# A nanobody against a putative nitrogen fixation-like protein

The surface this nanobody covers has two parts: a run of strand residues, and beside it a helix where leucines sit among glutamates. It belongs to a putative nitrogen fixation-like protein from Magnetofaba australis.

Target sequence: MIFLTESRYTPQERKSMKVAITSQNRKSVTQHAGKCRNYWLYTVEAGVVVNKELLELPMGQAFHDWPHGQPHPIDGVDLYITASVGQGLRNRLAQNGTHVVITEQTDLELALEEGLASLAAE

Starting nanobody: QVQLQESGGGLVQAGGSLRLSCAASERNRRIKARGWFRQAPGREREFLAQINWRDGSTYYAESVKDRTTISRDNAKNTVYLEMNNLNADDTGIYFCAASYLSRTKYEDFWKYWGQGTQVTVSS

Predicted structure:
Amino acid sequence: MIFLTESRYTPQERKSMKVAITSQNRKSVTQHAGKCRNYWLYTVEAGVVVNKELLELPMGQAFHDWPHGQPHPIDGVDLYITASVGQGLRNRLAQNGTHVVITEQTDLELALEEGLASLAAE
Amino acid sequence: QVQLQESGGGLVQAGGSLRLSCAASERNRRIKARGWFRQAPGREREFLAQINWRDGSTYYAESVKDRTTISRDNAKNTVYLEMNNLNADDTGIYFCAASYLSRTKYEDFWKYWGQGTQVTVSS
Repeated sequence: MIFLTESRYTPQERKSMKVAITSQNRKSVTQHAGKCRNYWLYTVEAGVVVNKELLELPMGQAFHDWPHGQPHPIDGVDLYITASVGQGLRNRLAQNGTHVVITEQTDLELALEEGLASLAAE
Repeated sequence: QVQLQESGGGLVQAGGSLRLSCAASERNRRIKARGWFRQAPGREREFLAQINWRDGSTYYAESVKDRTTISRDNAKNTVYLEMNNLNADDTGIYFCAASYLSRTKYEDFWKYWGQGTQVTVSS
């Protein structure tokens, strides 16, 4: 957050955007997102990719198995990237305001770049 | 597989300038950024500058932005780094790199790296 000392500015919103890529094998983009338990989570600040971390969910905690109406750990992401996703999960993500990208890329960073470019074009 | 080769390193007098070149062995349309890092002895690798290969826009590390220029020659598939007003702290190995991401300072997101070229600044 940046303040200018010469005027009364409301601080500009600085948004840390969160991006998830389904990656069950932790090395490439994964199909069947509702069955996936592992994600690479990326942090993007002011258009710059600044970090990544691995989110691993226990057996039985993929979206397909998740209790109806309960918060899921992935609900808070701004951008969701996967090779394929069922309509149920797609609808949930859309209702949460999450932008969904279906990619043919298997390389995680190519998929990430594709997804970020899709948001910039909006 | 893209190979990157730096040239133009060597001994430079303090107060002088360096100009480095980095040629890429082939075009790869998935590469979105070319850039430069450096590593002083005993220190972590430091981002210096990058250029977006599609539109030519540039992004610089704050510590060097006022004396550094990154540029490209698309026909030669070559990126350049110029740095002026050198001092002893600029001594180190300079690396060029290429990324699939349009903009990142985190070295883990740079896919291809040159072998590096030594720059030594003498007083």

Numbering runs sequentially along each chain, without an antibody scheme. On the target, V48 through K52 lie in strand, E109, L110, L112 and E113 in helix, and D107 in a loop. The binder reaches them mainly through CDR3, its third binding loop, with R30 and K32 of CDR1 resting on the helix.

Every structure here is computed, and every change in binding reflects a model's assessment of the predicted interface, not a measurement. Each variant is built on the incumbent, the best design so far, and compared with it. All substitutions are in the binder.

## Y106H

What happens when a CDR3 tyrosine becomes a smaller histidine?

Result: Computed binding goes up sharply, and this variant becomes the incumbent. Y106 only grazes the target's V49 and V50, and H106 grazes just V50. A compact polar ring may sit more easily beside the strand, but such faint contacts do not explain the gain.

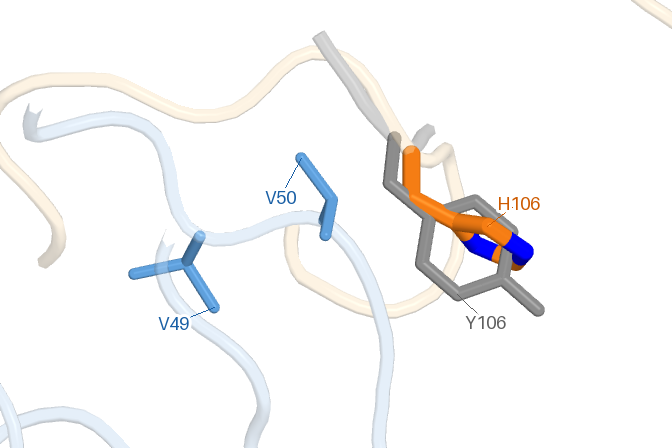
Y106H beside target V49 and V50, with the old side chain gray, the new one orange and the target's residues blue. Each close-up shows one of several predicted models, with close polar atoms joined by dashes; the text follows the consensus of the predictions, so the two can differ.

## F109P

How does proline compare with phenylalanine further along CDR3?

Result: The predicted effect is strongly negative, so F109 stays. Its ring lies against the target's Y42, V49, N51, K52 and E109, whereas proline reaches only K52 and E109. The binder's H106 gains packing on target V50 and a hydrogen bond to N51, but its K32 leaves target E113. Proline restricts the backbone and may shift the whole loop.

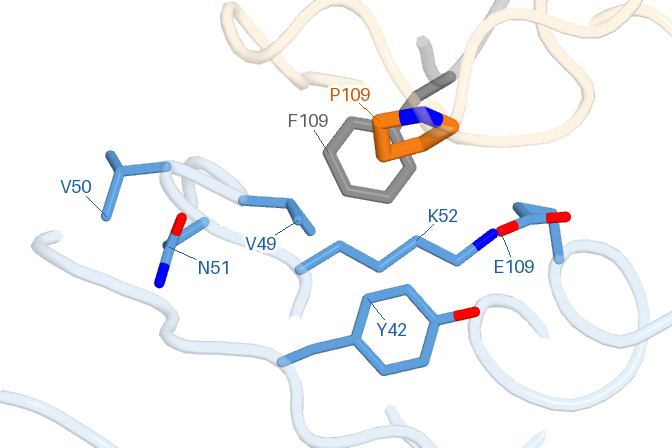
F109P with target Y42, V49 through K52, and E109.

## T104I

What follows when a CDR3 threonine becomes a hydrophobic isoleucine?

Result: Computed binding goes down steeply, and the incumbent stands. T104 packs against target V49 and hydrogen-bonds to its backbone. With isoleucine, the model cannot place the binder reliably. Either the missing hydroxyl or the added bulk could be responsible.

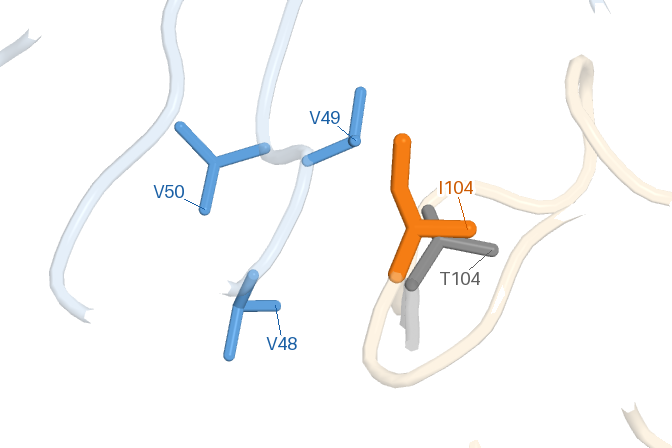
T104I laid onto the incumbent's pose, near target V48, V49 and V50.

## D108W

What does tryptophan do in place of a CDR3 aspartate?

Result: The predicted effect is large and negative, and D108 remains. The aspartate only brushes the target's K52 and E109, yet the tryptophan variant has no dependable binding position. A large ring may crowd the loop, or the negative charge may be useful near K52.

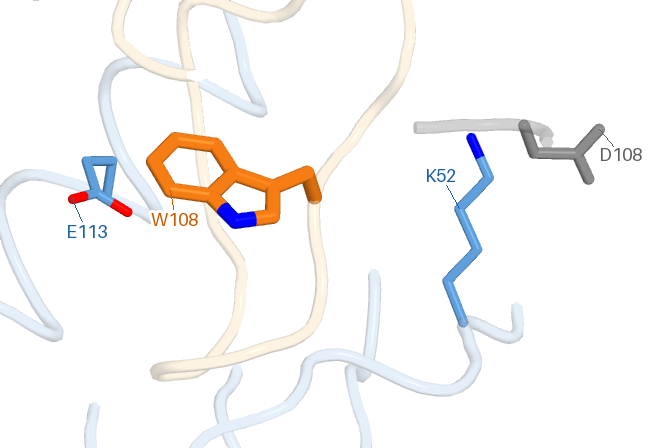
D108W laid onto the incumbent's pose, with target K52 and E113.

## Y59M + Y100I

How does the binder respond when tyrosines in CDR2 and CDR3 both become nonaromatic?

Result: Computed binding goes down a long way, and neither substitution is kept. M59 rests on target V48 as Y59 does. I100 keeps the tyrosine's contacts with target E109 and L110 but misses D107. Elsewhere, the binder's K111 loses its salt bridge to E109, while its H106 settles against V50. The losses on the acidic patch suggest position 100, though the pair cannot be separated.

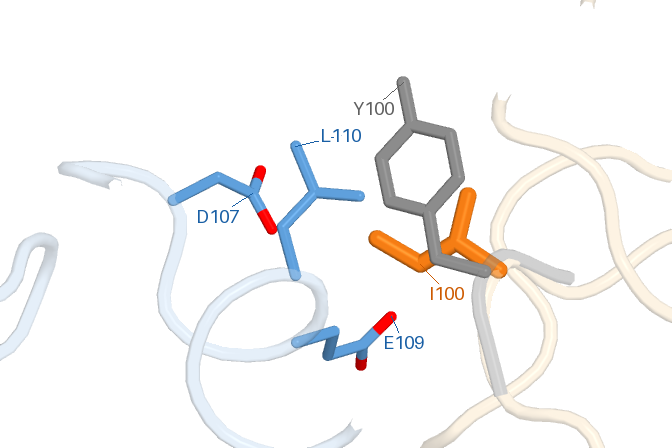
Y100I with target D107, E109 and L110.

## S102Y

What changes when a small CDR3 serine becomes tyrosine?

Result: The predicted effect is negative, so serine stays. S102 hydrogen-bonds to target E113 through both its backbone and its side chain, while Y102 merely leans on that glutamate. Tyrosine also has a hydroxyl, but probably holds it too far out to serve the same carboxylate.

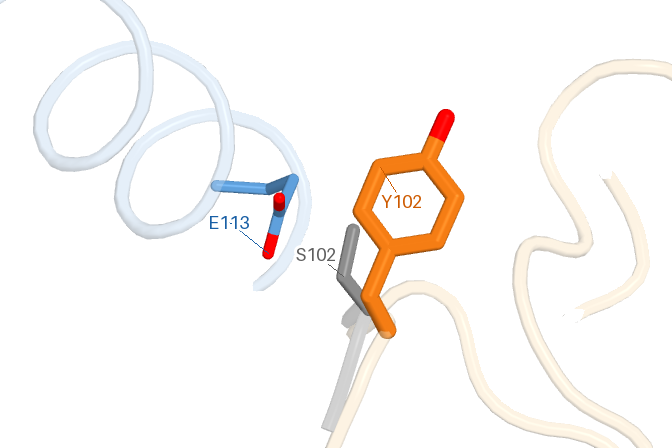
S102Y next to target E113.

## T104V

How does valine, nearly identical to threonine in shape, fare at position 104?

Result: Computed binding again goes down steeply, and T104 is retained. The model finds no convincing arrangement for the complex. Valine puts a methyl where threonine's hydroxyl bonds to the backbone of target V49. Since size hardly changes, that hydrogen bond is the likeliest explanation for both this result and the isoleucine one.

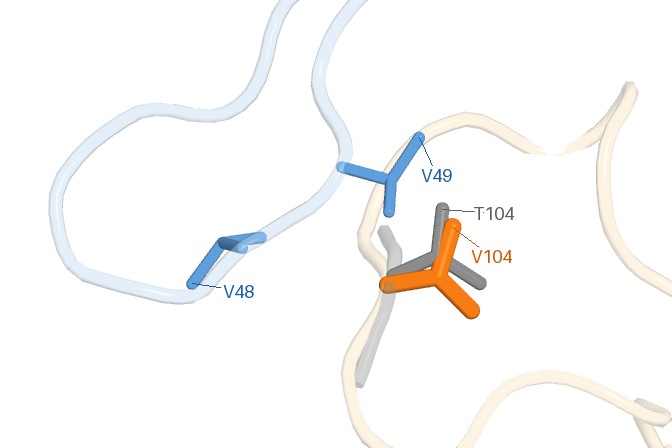
T104V beside target V48 and V49.

## S99T + F109A

What happens when CDR3 gains a methyl at position 99 and loses the ring at 109?

Result: Computed binding goes up, and both substitutions enter the incumbent. Neither serine nor threonine at 99 touches the target consistently. A109 gives up the phenylalanine's broad packing and just skims target E109. Meanwhile the binder's H106 packs on target V50, and its D108 backbone forms a hydrogen bond to target K52.

Removing the ring may let the loop settle along the strand, without proline's constraint. S99T could also shape the loop, so the credit belongs to the pair.

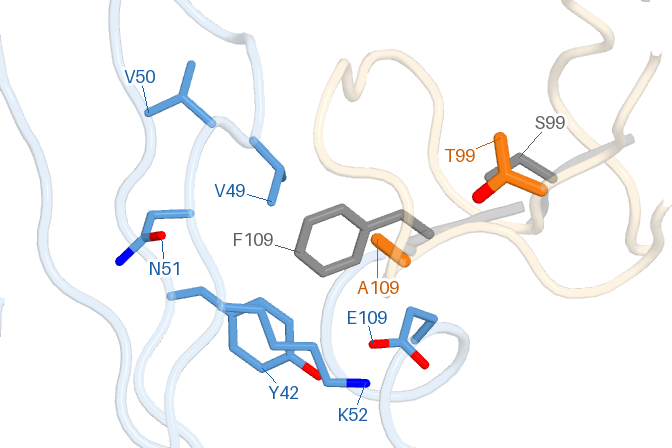
S99T + F109A with target Y42, V49 through K52, and E109.

## S102D + K111Q

What is the effect of adding one negative charge to CDR3 and removing one positive charge?

Result: The predicted effect is strongly negative, and the incumbent is unchanged. No reliable complex emerges. Aspartate replaces the serine that bonds to target E113, while glutamine cannot reproduce K111's salt bridges to target D107 and E109. Both plausibly suit this acidic surface poorly, but their shares are unknown.

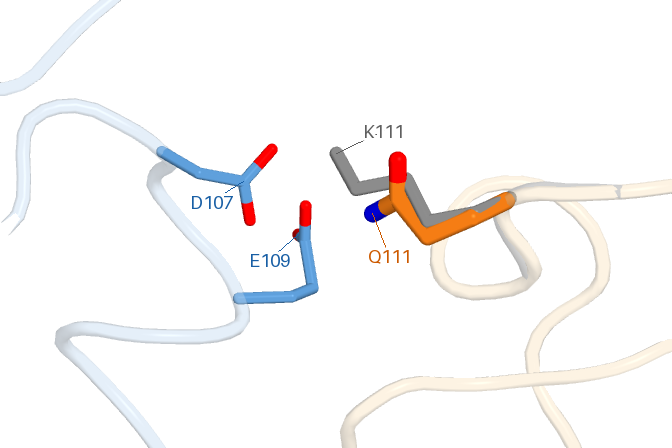
K111Q laid onto the incumbent's pose, facing target D107 and E109.

## Y100H

What does a tyrosine-to-histidine exchange do at position 100?

Result: Computed binding goes down, so Y100 stays. Like isoleucine, histidine keeps contact with target E109 and L110 but loses D107. Here the substitution stands alone, which supports the inference that tyrosine's longer reach is useful.

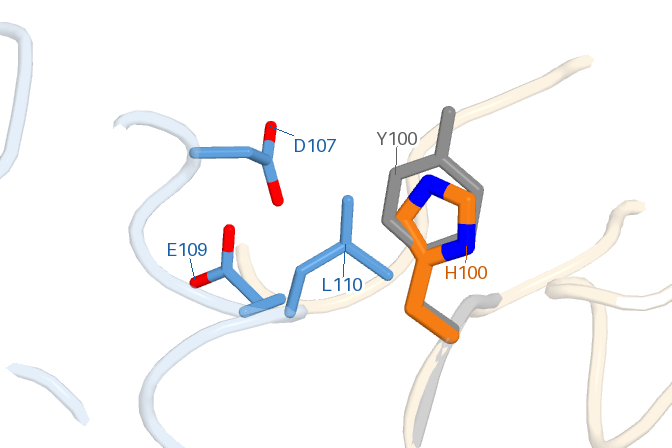
Y100H with target D107, E109 and L110.

## A109R

What happens when the binder's alanine at 109 becomes a long, positive arginine?

Result: The predicted effect is heavily negative, and alanine is kept. A109 scarcely meets target E109, and with arginine the binder's placement becomes uncertain. Pairing with that glutamate might seem attractive, but target K52 is also close, and the loop may have little room for a long side chain.

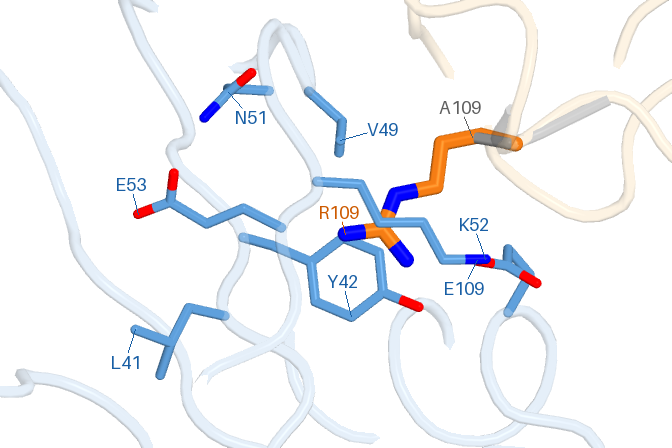
A109R laid onto the incumbent's pose, among target L41, Y42, V49, N51, K52, E53 and E109.

## Y100N + R103T

How do two shorter polar residues fare in CDR3?

Result: Computed binding goes down markedly, and neither is carried forward. In the incumbent, Y100 spans target D107, E109 and L110, while R103 lies on target V48 and bonds backbone to backbone with V49. The variant has no trustworthy pose. Shorter side chains may cover both helix and strand less well, though either substitution could dominate.

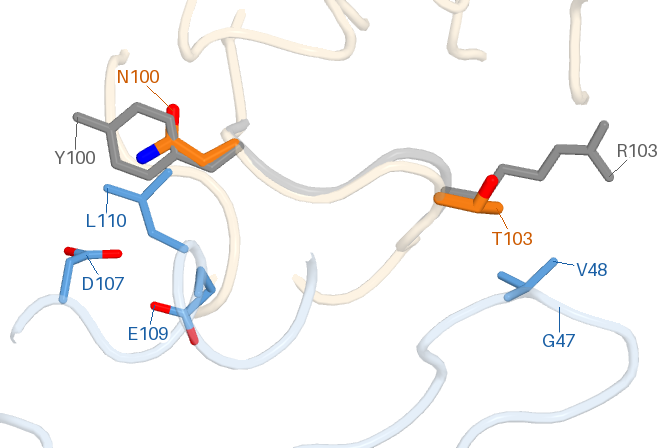
Y100N + R103T laid onto the incumbent's pose, with target G47, V48, D107, E109 and L110.

## T104S + A109M

What follows from serine at 104 together with methionine at 109?

Result: The predicted effect is large and negative, so the incumbent holds. S104 preserves threonine's packing and hydrogen bond at target V49. M109 reaches beyond alanine to pack on target Y42, V49, K52 and E109. However, the binder's L101 loses target E109, and its D108 loses the backbone bond to K52. Methionine may be wedging the loop away, although a cost from serine cannot be excluded.

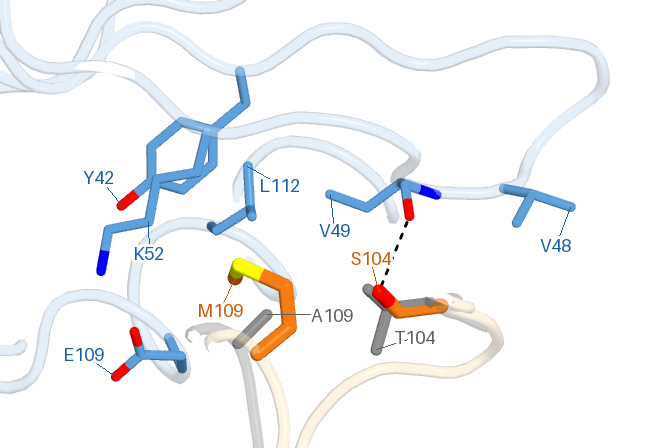
T104S + A109M with target Y42, V48, V49, K52, E109 and L112.

## K32D

What does reversing a charge in CDR1 do?

Result: Computed binding goes down sharply, and K32 remains. The lysine lies against target E113, and the aspartate variant cannot be positioned with confidence. Repulsion from the acidic helix is a reasonable inference, even though the original contact is packing rather than a salt bridge.

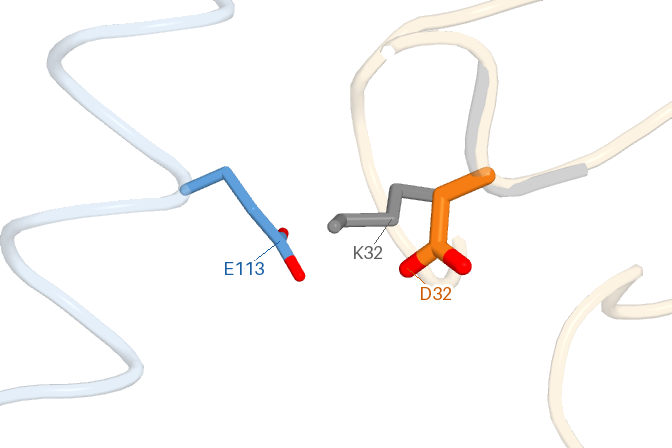
K32D laid onto the incumbent's pose, near target E113.

## R103W + D108Y

How does CDR3 respond when two charged residues become aromatic?

Result: The predicted effect is strongly negative, and both are set aside. The incumbent holds the target strand with R103 at V48 and V49, and with D108 at K52. The variant yields no credible docking. The hydrogen bonds involved use the binder's backbone, but bulky rings could displace that backbone, and the lost charges may matter too.

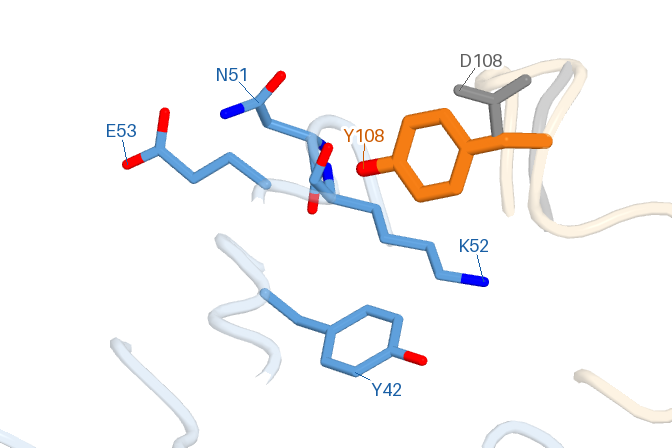
D108Y laid onto the incumbent's pose, with target Y42, N51, K52 and E53.

## Y59S + D108G

What happens when side chains in CDR2 and CDR3 are both cut back?

Result: Computed binding goes down greatly, leaving the incumbent in place. Y59 normally covers target V48 and the D108 backbone bonds to target K52, but this variant's placement is unresolved. Serine offers less packing surface, and glycine may loosen the loop. Every replacement tried at 108 removes the charge, so bulk need not be the issue there, though only tryptophan is tested alone.

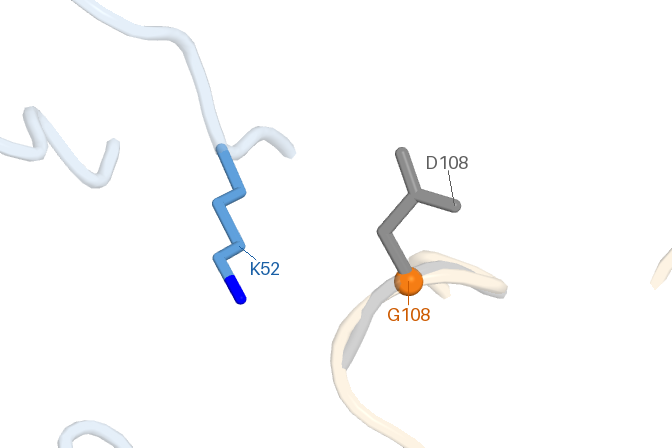
D108G laid onto the incumbent's pose, beside target K52.

## K105T

What does threonine do in place of the CDR3 lysine at 105?

Result: Computed binding goes up, and the substitution is kept. K105 bonds backbone to backbone with target V49 and packs on V50. T105 keeps the bond and gives up the packing. The contacts alone do not explain the gain, but threonine favors extended backbones and may steady the pairing with the strand.

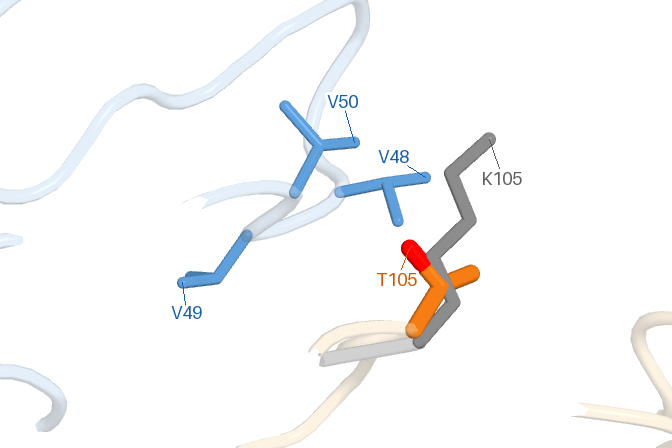
K105T along target V48, V49 and V50.

## The resulting design

The best design overall carries S99T + K105T + Y106H + F109A. Its predicted binding is far above that of the starting nanobody, and its interface is modelled with confidence.

Final sequence: QVQLQESGGGLVQAGGSLRLSCAASERNRRIKARGWFRQAPGREREFLAQINWRDGSTYYAESVKDRTTISRDNAKNTVYLEMNNLNADDTGIYFCAATYLSRTTHEDAWKYWGQGTQVTVSS

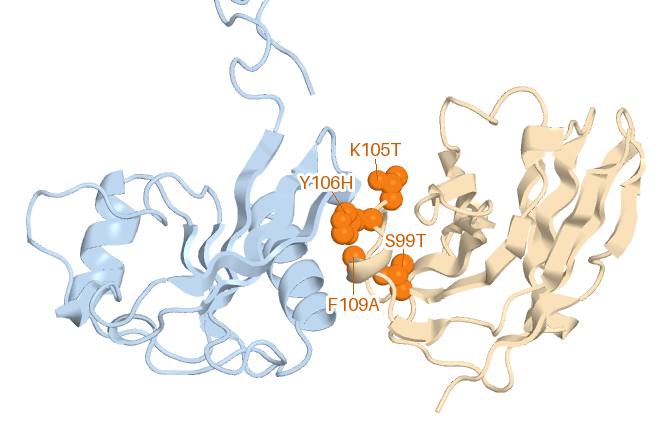
The whole final complex, with the target pale blue, the binder pale orange and the side chains that differ from the start as orange spheres.

## What does this target want from a binder?

Along the target strand, the predictions favor close hydrogen bonding. The binder's R103 and T105 pair with the V49 backbone, and position 104 appears to need a small hydroxyl side chain for the same partner. H106 lies over target V50 through K52, D108 bonds to K52, and Y59 covers V48. Alanine is favored at binder position 109, at least alongside T99.

On the helix and adjoining loop, the predictions favor tyrosine at 100 for reach and serine at 102 for target E113, with lysines at 32 and 111 facing the acidic residues. The binder's L101 bridges strand and helix and its R30 rests on target L110, though neither is varied.

The computed results argue against acidic side chains facing E113, purely hydrophobic ones at 104, replacing D108, and proline or long side chains at 109. Against this surface, preserving the loop's hydrogen bonds appears to be worth more than adding side-chain contact.